The target was a MoaD/ThiS family protein from a Candidatus Bathyarchaeota archaeon, or possibly one domain of it. Its binding site spread across several strands, the neighbouring loops and some helical surface. The binder was an antibody Fv. All the structures and binding effects here were computed, and none was measured.

Target sequence: MNIELELLGALARIAGSRSIRIEVADNATVRDVLSMVRGMQRGIEEYIVLSENRVSNVIVLVDGRDIGVLDGVETKLRDGSKVTLIPVVHGG

Starting design: VH: QVQLVQSGAEVKKPGSSVKVSCKASGYTSPYGLVNWVRQAPGQGLEWMGEIFLPLGDTYYNEKFKAKATITADKSTSTAYMELSSLRSEDTAVYYCARVEYTGLIYSEYWGQGTTVTVSS VL: DIQMTQSPSSLSASVGDRVTITCRASQDVGKYLNWYQQKPGKAPKLLIYYASSLESGVPSRFSGSGSGTDFTFTISSLQPEDIATYFCQQWKYFPLTFGGGTKVEIK

Predicted complex (target, then binder):
Amino acid sequence: MNIELELLGALARIAGSRSIRIEVADNATVRDVLSMVRGMQRGIEEYIVLSENRVSNVIVLVDGRDIGVLDGVETKLRDGSKVTLIPVVHGG
Amino acid sequence: QVQLVQSGAEVKKPGSSVKVSCKASGYTSPYGLVNWVRQAPGQGLEWMGEIFLPLGDTYYNEKFKAKATITADKSTSTAYMELSSLRSEDTAVYYCARVEYTGLIYSEYWGQGTTVTVSS
Amino acid sequence: DIQMTQSPSSLSASVGDRVTITCRASQDVGKYLNWYQQKPGKAPKLLIYYASSLESGVPSRFSGSGSGTDFTFTISSLQPEDIATYFCQQWKYFPLTFGGGTKVEIK
Repeated sequence: MNIELELLGALARIAGSRSIRIEVADNATVRDVLSMVRGMQRGIEEYIVLSENRVSNVIVLVDGRDIGVLDGVETKLRDGSKVTLIPVVHGG
Repeated sequence: QVQLVQSGAEVKKPGSSVKVSCKASGYTSPYGLVNWVRQAPGQGLEWMGEIFLPLGDTYYNEKFKAKATITADKSTSTAYMELSSLRSEDTAVYYCARVEYTGLIYSEYWGQGTTVTVSS
Repeated sequence: DIQMTQSPSSLSASVGDRVTITCRASQDVGKYLNWYQQKPGKAPKLLIYYASSLESGVPSRFSGSGSGTDFTFTISSLQPEDIATYFCQQWKYFPLTFGGGTKVEIK
């Protein structure tokens, strides 16, 4: 399935684009997308600190809603979901 | 409702500098960014750069990278742009525009513009 | 840099006419395209964001369509207060770039 990844602040600069289309498995979660994004381009992984149960340094929205009011990193995605990443702590 | 008020018009001599301010009032999102846009007399719009307010990260149009310095003071809700080594071709109206985007709702507010005139 | 080519550069129409302005991006910008209205001596005003979304408080006679490289802005029934220059702007890639503008006048 296809996910629209929106990148704000320094993430957009590093990626060279405010939006990237990502193809993921049909049962993918936010965790799966975050793991893929951290490996996508050098410098991005410093802004996304991912542990077993949470993500730090970045606010994650699914279709405009903070994952904190959803199922956190286990939030399930569907075809056409928009995932927005807002960095709130400097990487490193 | 957000309002942006910019500092007043400036008349400057070549070689000097100017600092334009852009103060936001009203309720603002913590995730906003401020764009700076210039418009030379009778010309179109040129994006100069932005500051991403949560982190203070700046990104410049390469054309203006040596000319402009963009900063912000979150405690006063004020963004600034300083133009250095002014020349006659820097004569323009300079706008600030605040963008608040939540991935779903897009809001954009413009300052009234600051006219900078560079003449000998 | 993404070139934004607007057409026409100017037009003259009567009150009540349908006005159409096009904008072409030199590469695919998805839906990350805005339309602005600028009246003489005033700051630009956002009318349409994300190719087709109407900004709050903007009259419904304004509309936008398209994605990728080809975009259309329409005023369904031109009003006297719509005398202005209209600009497109892409915001997918850096630097952000504007079209050259379309000056709309009333006959």

Numbering runs sequentially along each chain. Binder residues carry a VH or VL label, and unlabelled residues belong to the target. Each candidate was built on the best design so far, the working design, and compared with it.

The first candidate was VH L33->W, and honestly, the prediction looked like an improvement. The leucine in CDR-H1 had made no steady target contact, whereas tryptophan packed against L8 and R18. Its broad ring probably supplied the reach to cover a hydrophobic side chain and part of an arginine. VL K92 also gained contact with S19, while VH Y31 lost I86. The edit was carried forward.

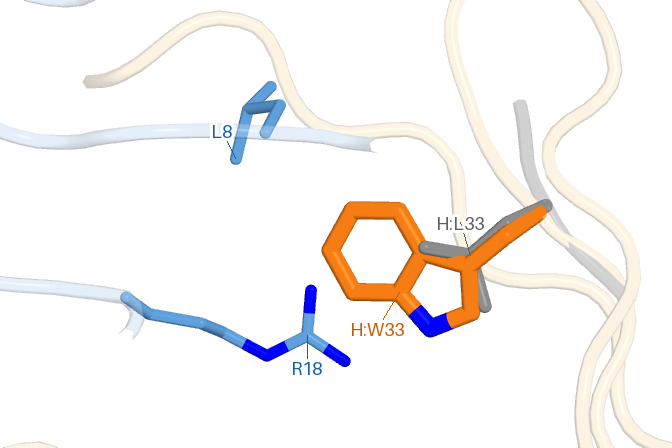
VH L33->W beside target L8 and R18, with the old side chain gray, the new one orange and the target blue. Dashes in these pictures mark polar contacts in a single prediction; the text follows the consensus of the predictions, so the two can differ.

When VH G103->A was introduced, binding was predicted to weaken sharply. The CDR-H3 glycine had hydrogen-bonded to K82 through its backbone. Alanine rested against G64 instead, and a new bond from VL Y50 to K82 did not compensate. This stretch of loop may need glycine's small size or flexibility.

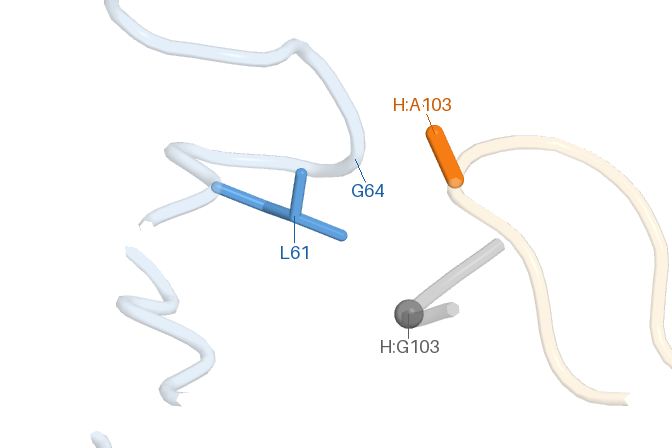
VH G103->A near target L61 and G64, with the old binder laid onto the new pose.

VH Y31->V, VH L55->H and VL Y93->L: predicted binding fell far below the working design. The original residues had touched I59, the stretch from P87 to H90, and S17, respectively. The candidate had no reliable pose, so the loss could not be traced to any one edit.

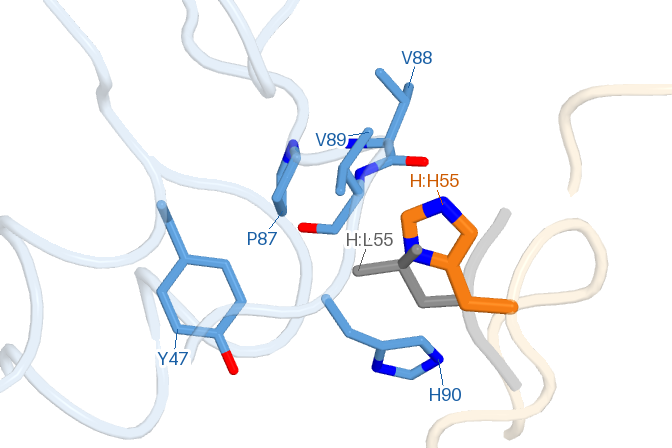
VH L55->H laid onto the earlier pose, near target Y47 and P87 through H90.

The VL Y32->H mutant looked like a big step backward in the prediction. This CDR-L1 tyrosine had hydrogen-bonded to E4 and E6 and packed against E6 and S19. Histidine kept only the S19 contact, probably because it was too short to reach the glutamates. The bonds from VH Y101 to K82 and VL Y50 to E4 also disappeared.

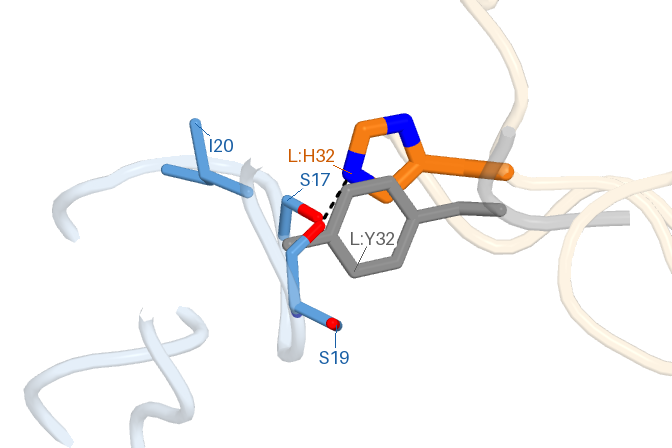
VL Y32->H near target S17, S19 and I20, with the old binder laid onto the new pose.

With VL K92->P in the binder, binding was expected to weaken greatly. The CDR-L3 lysine had touched S19 and formed a backbone-to-backbone hydrogen bond with R18. No dependable pose emerged for proline, which lacks an amide hydrogen and restricts the backbone. Either property could have disrupted that pairing.

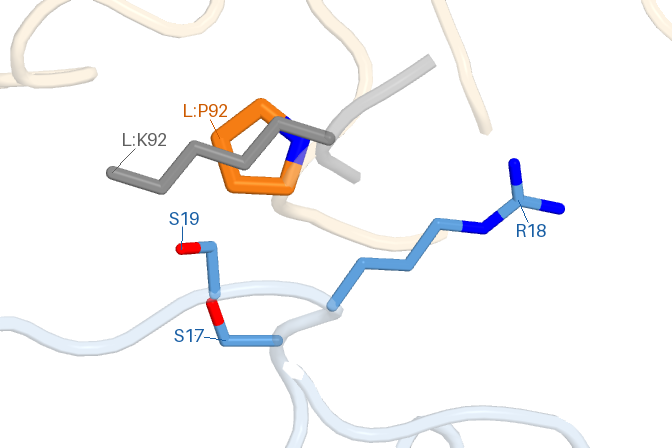
VL K92->P beside target S17, R18 and S19.

VH L55->E with VH T58->E: predicted binding improved over the working design. In CDR-H2, the leucine had lain along P87 through H90. Glutamate kept the P87 contact and the backbone bond to H90, packed against G9 and A10, and hydrogen-bonded to the A10 backbone. A carboxylate suits an exposed backbone amide, which may explain the gain, though neither edit was tested alone. VH E58 only grazed R13, where threonine had made no steady contact. VH P54 also gained contact with V88, and both edits were kept.

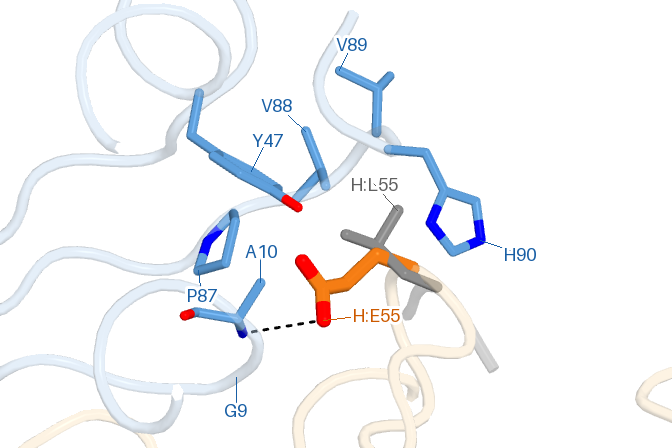
VH L55->E among target G9, A10, Y47 and P87 through H90.

The mutant combining VH Y101->R, VH L104->S and VL L96->W looked far worse in the calculation. The CDR-H3 tyrosine had bonded to E6 and K82 and packed against E6 and L8, while the leucines had only brushed G64 and R18. Losing the tyrosine was a plausible cause, but with no credible pose the edits could not be separated.

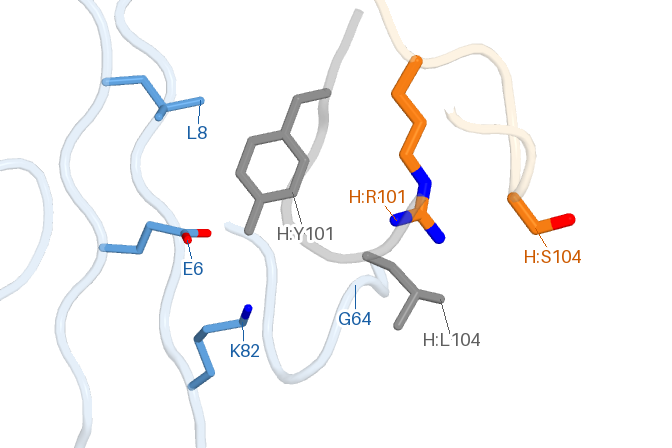
VH Y101->R and VH L104->S laid onto the earlier pose, near target E6, L8, G64 and K82.

When VH Y59->L, VL F94->L and VL L96->D went in together, binding was predicted to improve. VH L59 kept the tyrosine's contact with R13 and added G9. VL L94 still touched A12, but traded the phenylalanine's packing on R18 for packing and a backbone-to-backbone bond with G16. VL D96 formed a salt bridge with R18, which the leucine had scarcely reached. Smaller side chains may have let the loops settle while the acid met the arginine's charge. Their separate contributions were unknown, and all three joined the working design.

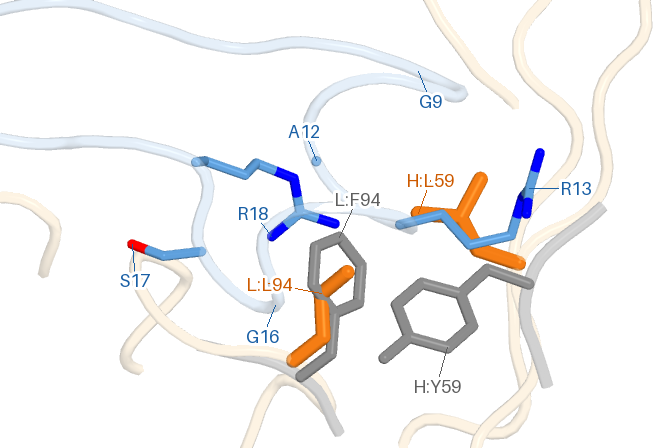
VL F94->L and VH Y59->L near target G9, A12, R13 and G16 through R18.

VH D57->G, VH L59->V and VH G103->R: modelled binding deteriorated badly, and no pose could be trusted. The edits removed an aspartate that had formed a salt bridge with R13 and touched A10 and H90, and shortened the leucine against G9 and R13. They also put a bulky cation where glycine had bonded to the positively charged K82. Any of these could have hurt.

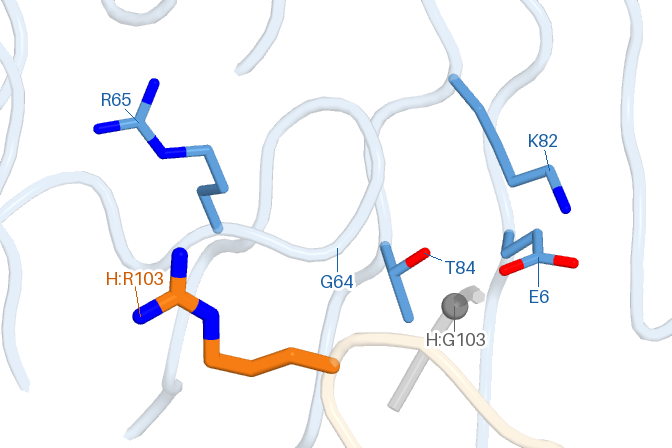
VH G103->R laid onto the earlier pose, near target E6, G64, R65, K82 and T84.

The VH W33->N, VH T102->Y and VL Y32->L mutant looked like a step backward in the model. Asparagine lost the tryptophan's contact with L8. VL L32 touched only S19, giving up the tyrosine's hydrogen bonds to E4, E6 and S19. VH Y102 packed against L8 and I86, where threonine had merely skimmed L61 and G64, but this apparently did not cover the losses.

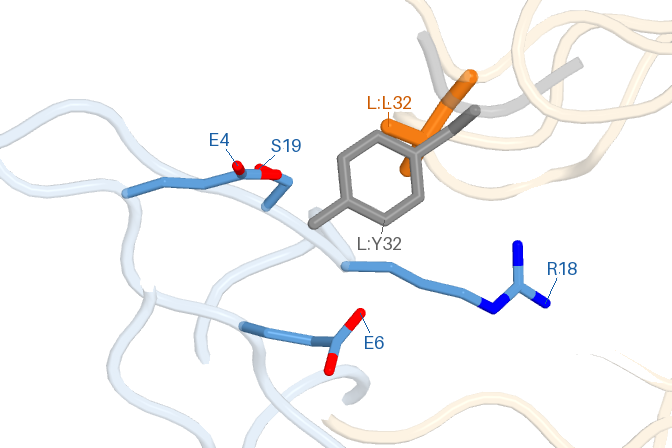
VL Y32->L beside target E4, E6, R18 and S19.

Once VH Y31->V and VH Y101->T were introduced, binding was predicted to weaken. Valine touched I86 in place of the tyrosine's I59. Threonine hardly reached L8 and lost the bonds to E6 and K82. VH Y106 picked up a bond to E6 and VH L104 settled against D63 and G64, which perhaps softened the loss.

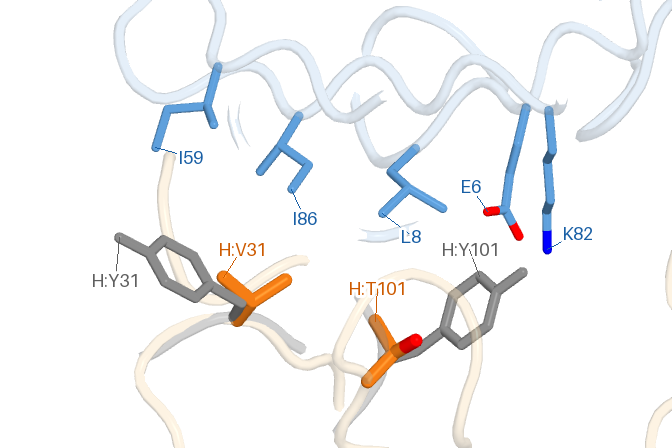
VH Y101->T and VH Y31->V near target E6, L8, I59, K82 and I86.

VL Y50->S: computed binding held roughly steady. The CDR-L2 tyrosine had hydrogen-bonded to E4, and serine made no lasting contact. That bond seemed to contribute little, perhaps because VL Y32 already engaged E4. The working design stayed as it was.

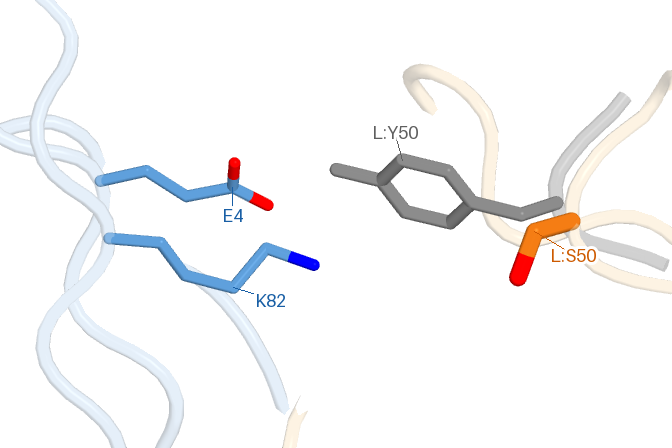
VL Y50->S near target E4 and K82.

The prediction for VH Y101->I, VL L94->P and VL D96->L looked like a major setback. No convincing pose was found. The edits removed the hydroxyl serving E6 and K82, put proline where the backbone had paired with G16, and took a charged partner from R18. Each was a reasonable suspect, and none was isolated.

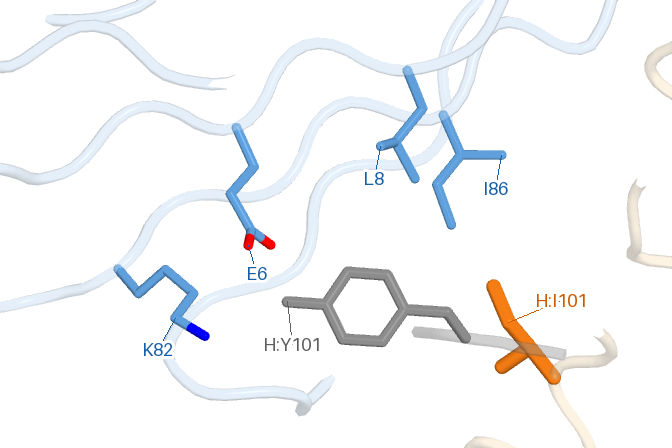
VH Y101->I laid onto the earlier pose, near target E6, L8, K82 and I86.

With VH Y101->Q alone, binding was expected to weaken severely. Glutamine can form hydrogen bonds, yet it only brushed E6, L8, L61 and T84 and reproduced none of the tyrosine's bonds to E6 and K82. The VH G103 bond to K82 went too. The rigid ring probably placed the hydroxyl and supported the loop in a way that polarity alone could not.

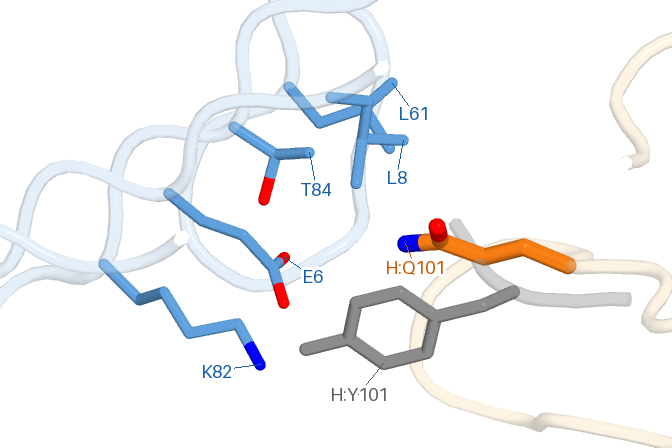
VH Y101->Q among target E6, L8, L61, K82 and T84.

VH E50->D, VH P54->F and VL L94->D: predicted binding dropped steeply. The shorter acid at VH 50 lost its salt bridge with R18. Phenylalanine kept the proline's contact with V88 but not I86, and VL D94 let go of A12 and G16. The bond from VH E55 to A10 and the salt bridge from VH D57 to R13 also vanished, suggesting that CDR-H2 had shifted more broadly.

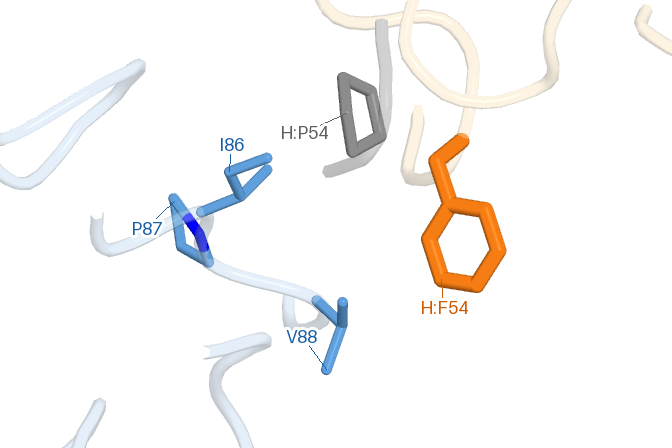
VH P54->F beside target I86, P87 and V88.

Tested by itself, the VL Y32->L mutant looked far weaker in the prediction. Leucine again touched only S19 and, lacking a hydroxyl, could not replace the bonds to E4, E6 and S19. As with histidine, the tyrosine's reach to the glutamates seemed to be what was missing. The milder loss in the earlier three-edit candidate hinted that its other edits had partly compensated.

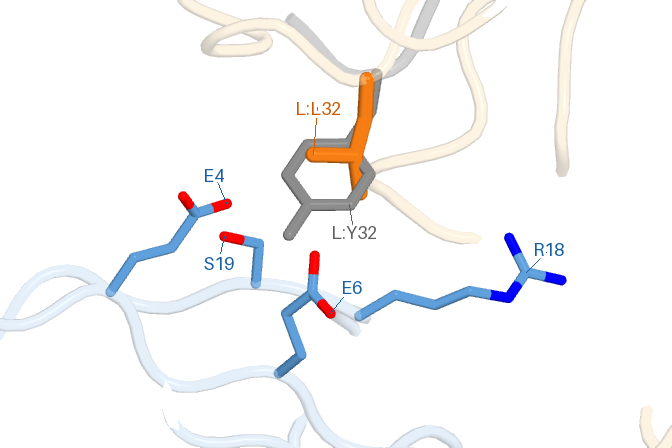
VL Y32->L near target E4, E6, R18 and S19.

When VH E50->Y, VL W91->Y and VL D96->E were introduced, binding was predicted to weaken drastically. All the original residues had engaged R18, the acids through salt bridges and the tryptophan through its backbone. Removing one charge and reshaping its neighbours may have spoiled the fit around the arginine, but there was no reliable pose to confirm it.

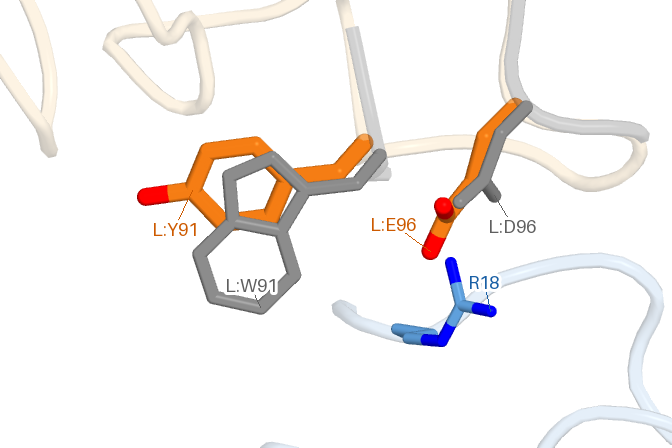
VL W91->Y and VL D96->E laid onto the earlier pose, beside target R18.

VL Y50->F: modelled binding stayed about level with the working design. Phenylalanine lost the hydroxyl's bond to E4 and only grazed E6 and K82. Together with the serine result, this suggested that neither the hydroxyl nor the ring mattered much here. The edit was not kept.

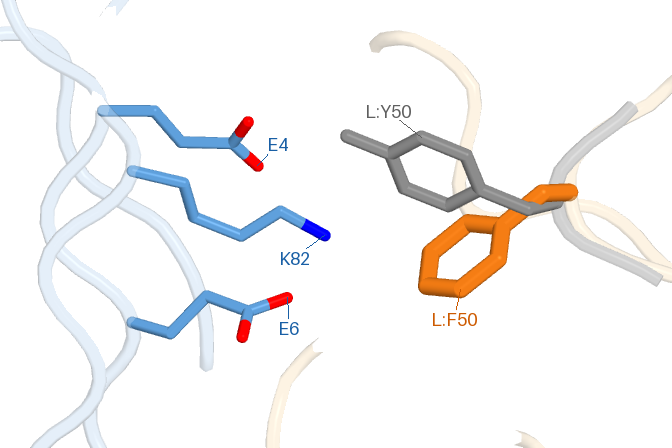
VL Y50->F near target E4, E6 and K82.

The best design overall carried VH L33->W, VH L55->E, VH T58->E, VH Y59->L, VL F94->L and VL L96->D. It was predicted to bind far better than the starting design, with a confidently modelled interface.

Final design: VH: QVQLVQSGAEVKKPGSSVKVSCKASGYTSPYGWVNWVRQAPGQGLEWMGEIFLPEGDELYNEKFKAKATITADKSTSTAYMELSSLRSEDTAVYYCARVEYTGLIYSEYWGQGTTVTVSS VL: DIQMTQSPSSLSASVGDRVTITCRASQDVGKYLNWYQQKPGKAPKLLIYYASSLESGVPSRFSGSGSGTDFTFTISSLQPEDIATYFCQQWKYLPDTFGGGTKVEIK

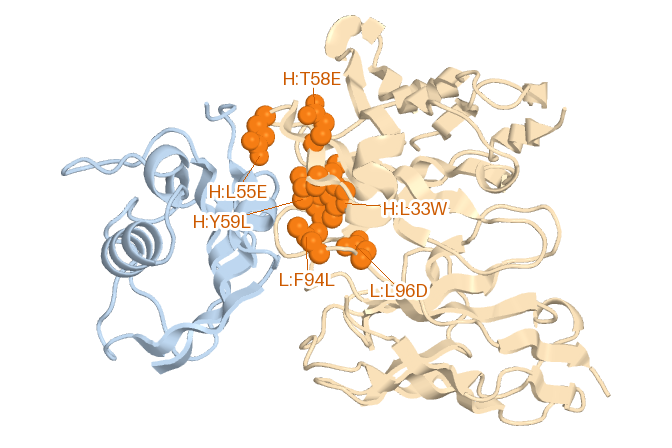
The whole final complex, with the target pale blue, the binder pale orange and side chains that differ from the start as orange spheres.

For this target, the predictions favored tyrosines at VL 32 and VH 101 to meet E4, E6 and K82, a large aromatic at VH 33 against L8, and glycine at VH 103. The best design also met R18 with acids at VH 50 and VL 96, R13 with one at VH 57, and the A10 backbone with glutamate at VH 55. VH F52 and VH P54 covered the hydrophobic surface around I86, and leucines sat at VH 59 and VL 94. Support for these latter choices came only from grouped edits or modelled contacts.

The predictions argued against shortening either key tyrosine, adding a side chain at VH 103, or putting proline where CDR-L3 paired with the target's backbone. VL 50 tolerated both substitutions tried, so a modelled hydrogen bond did not by itself make a position important.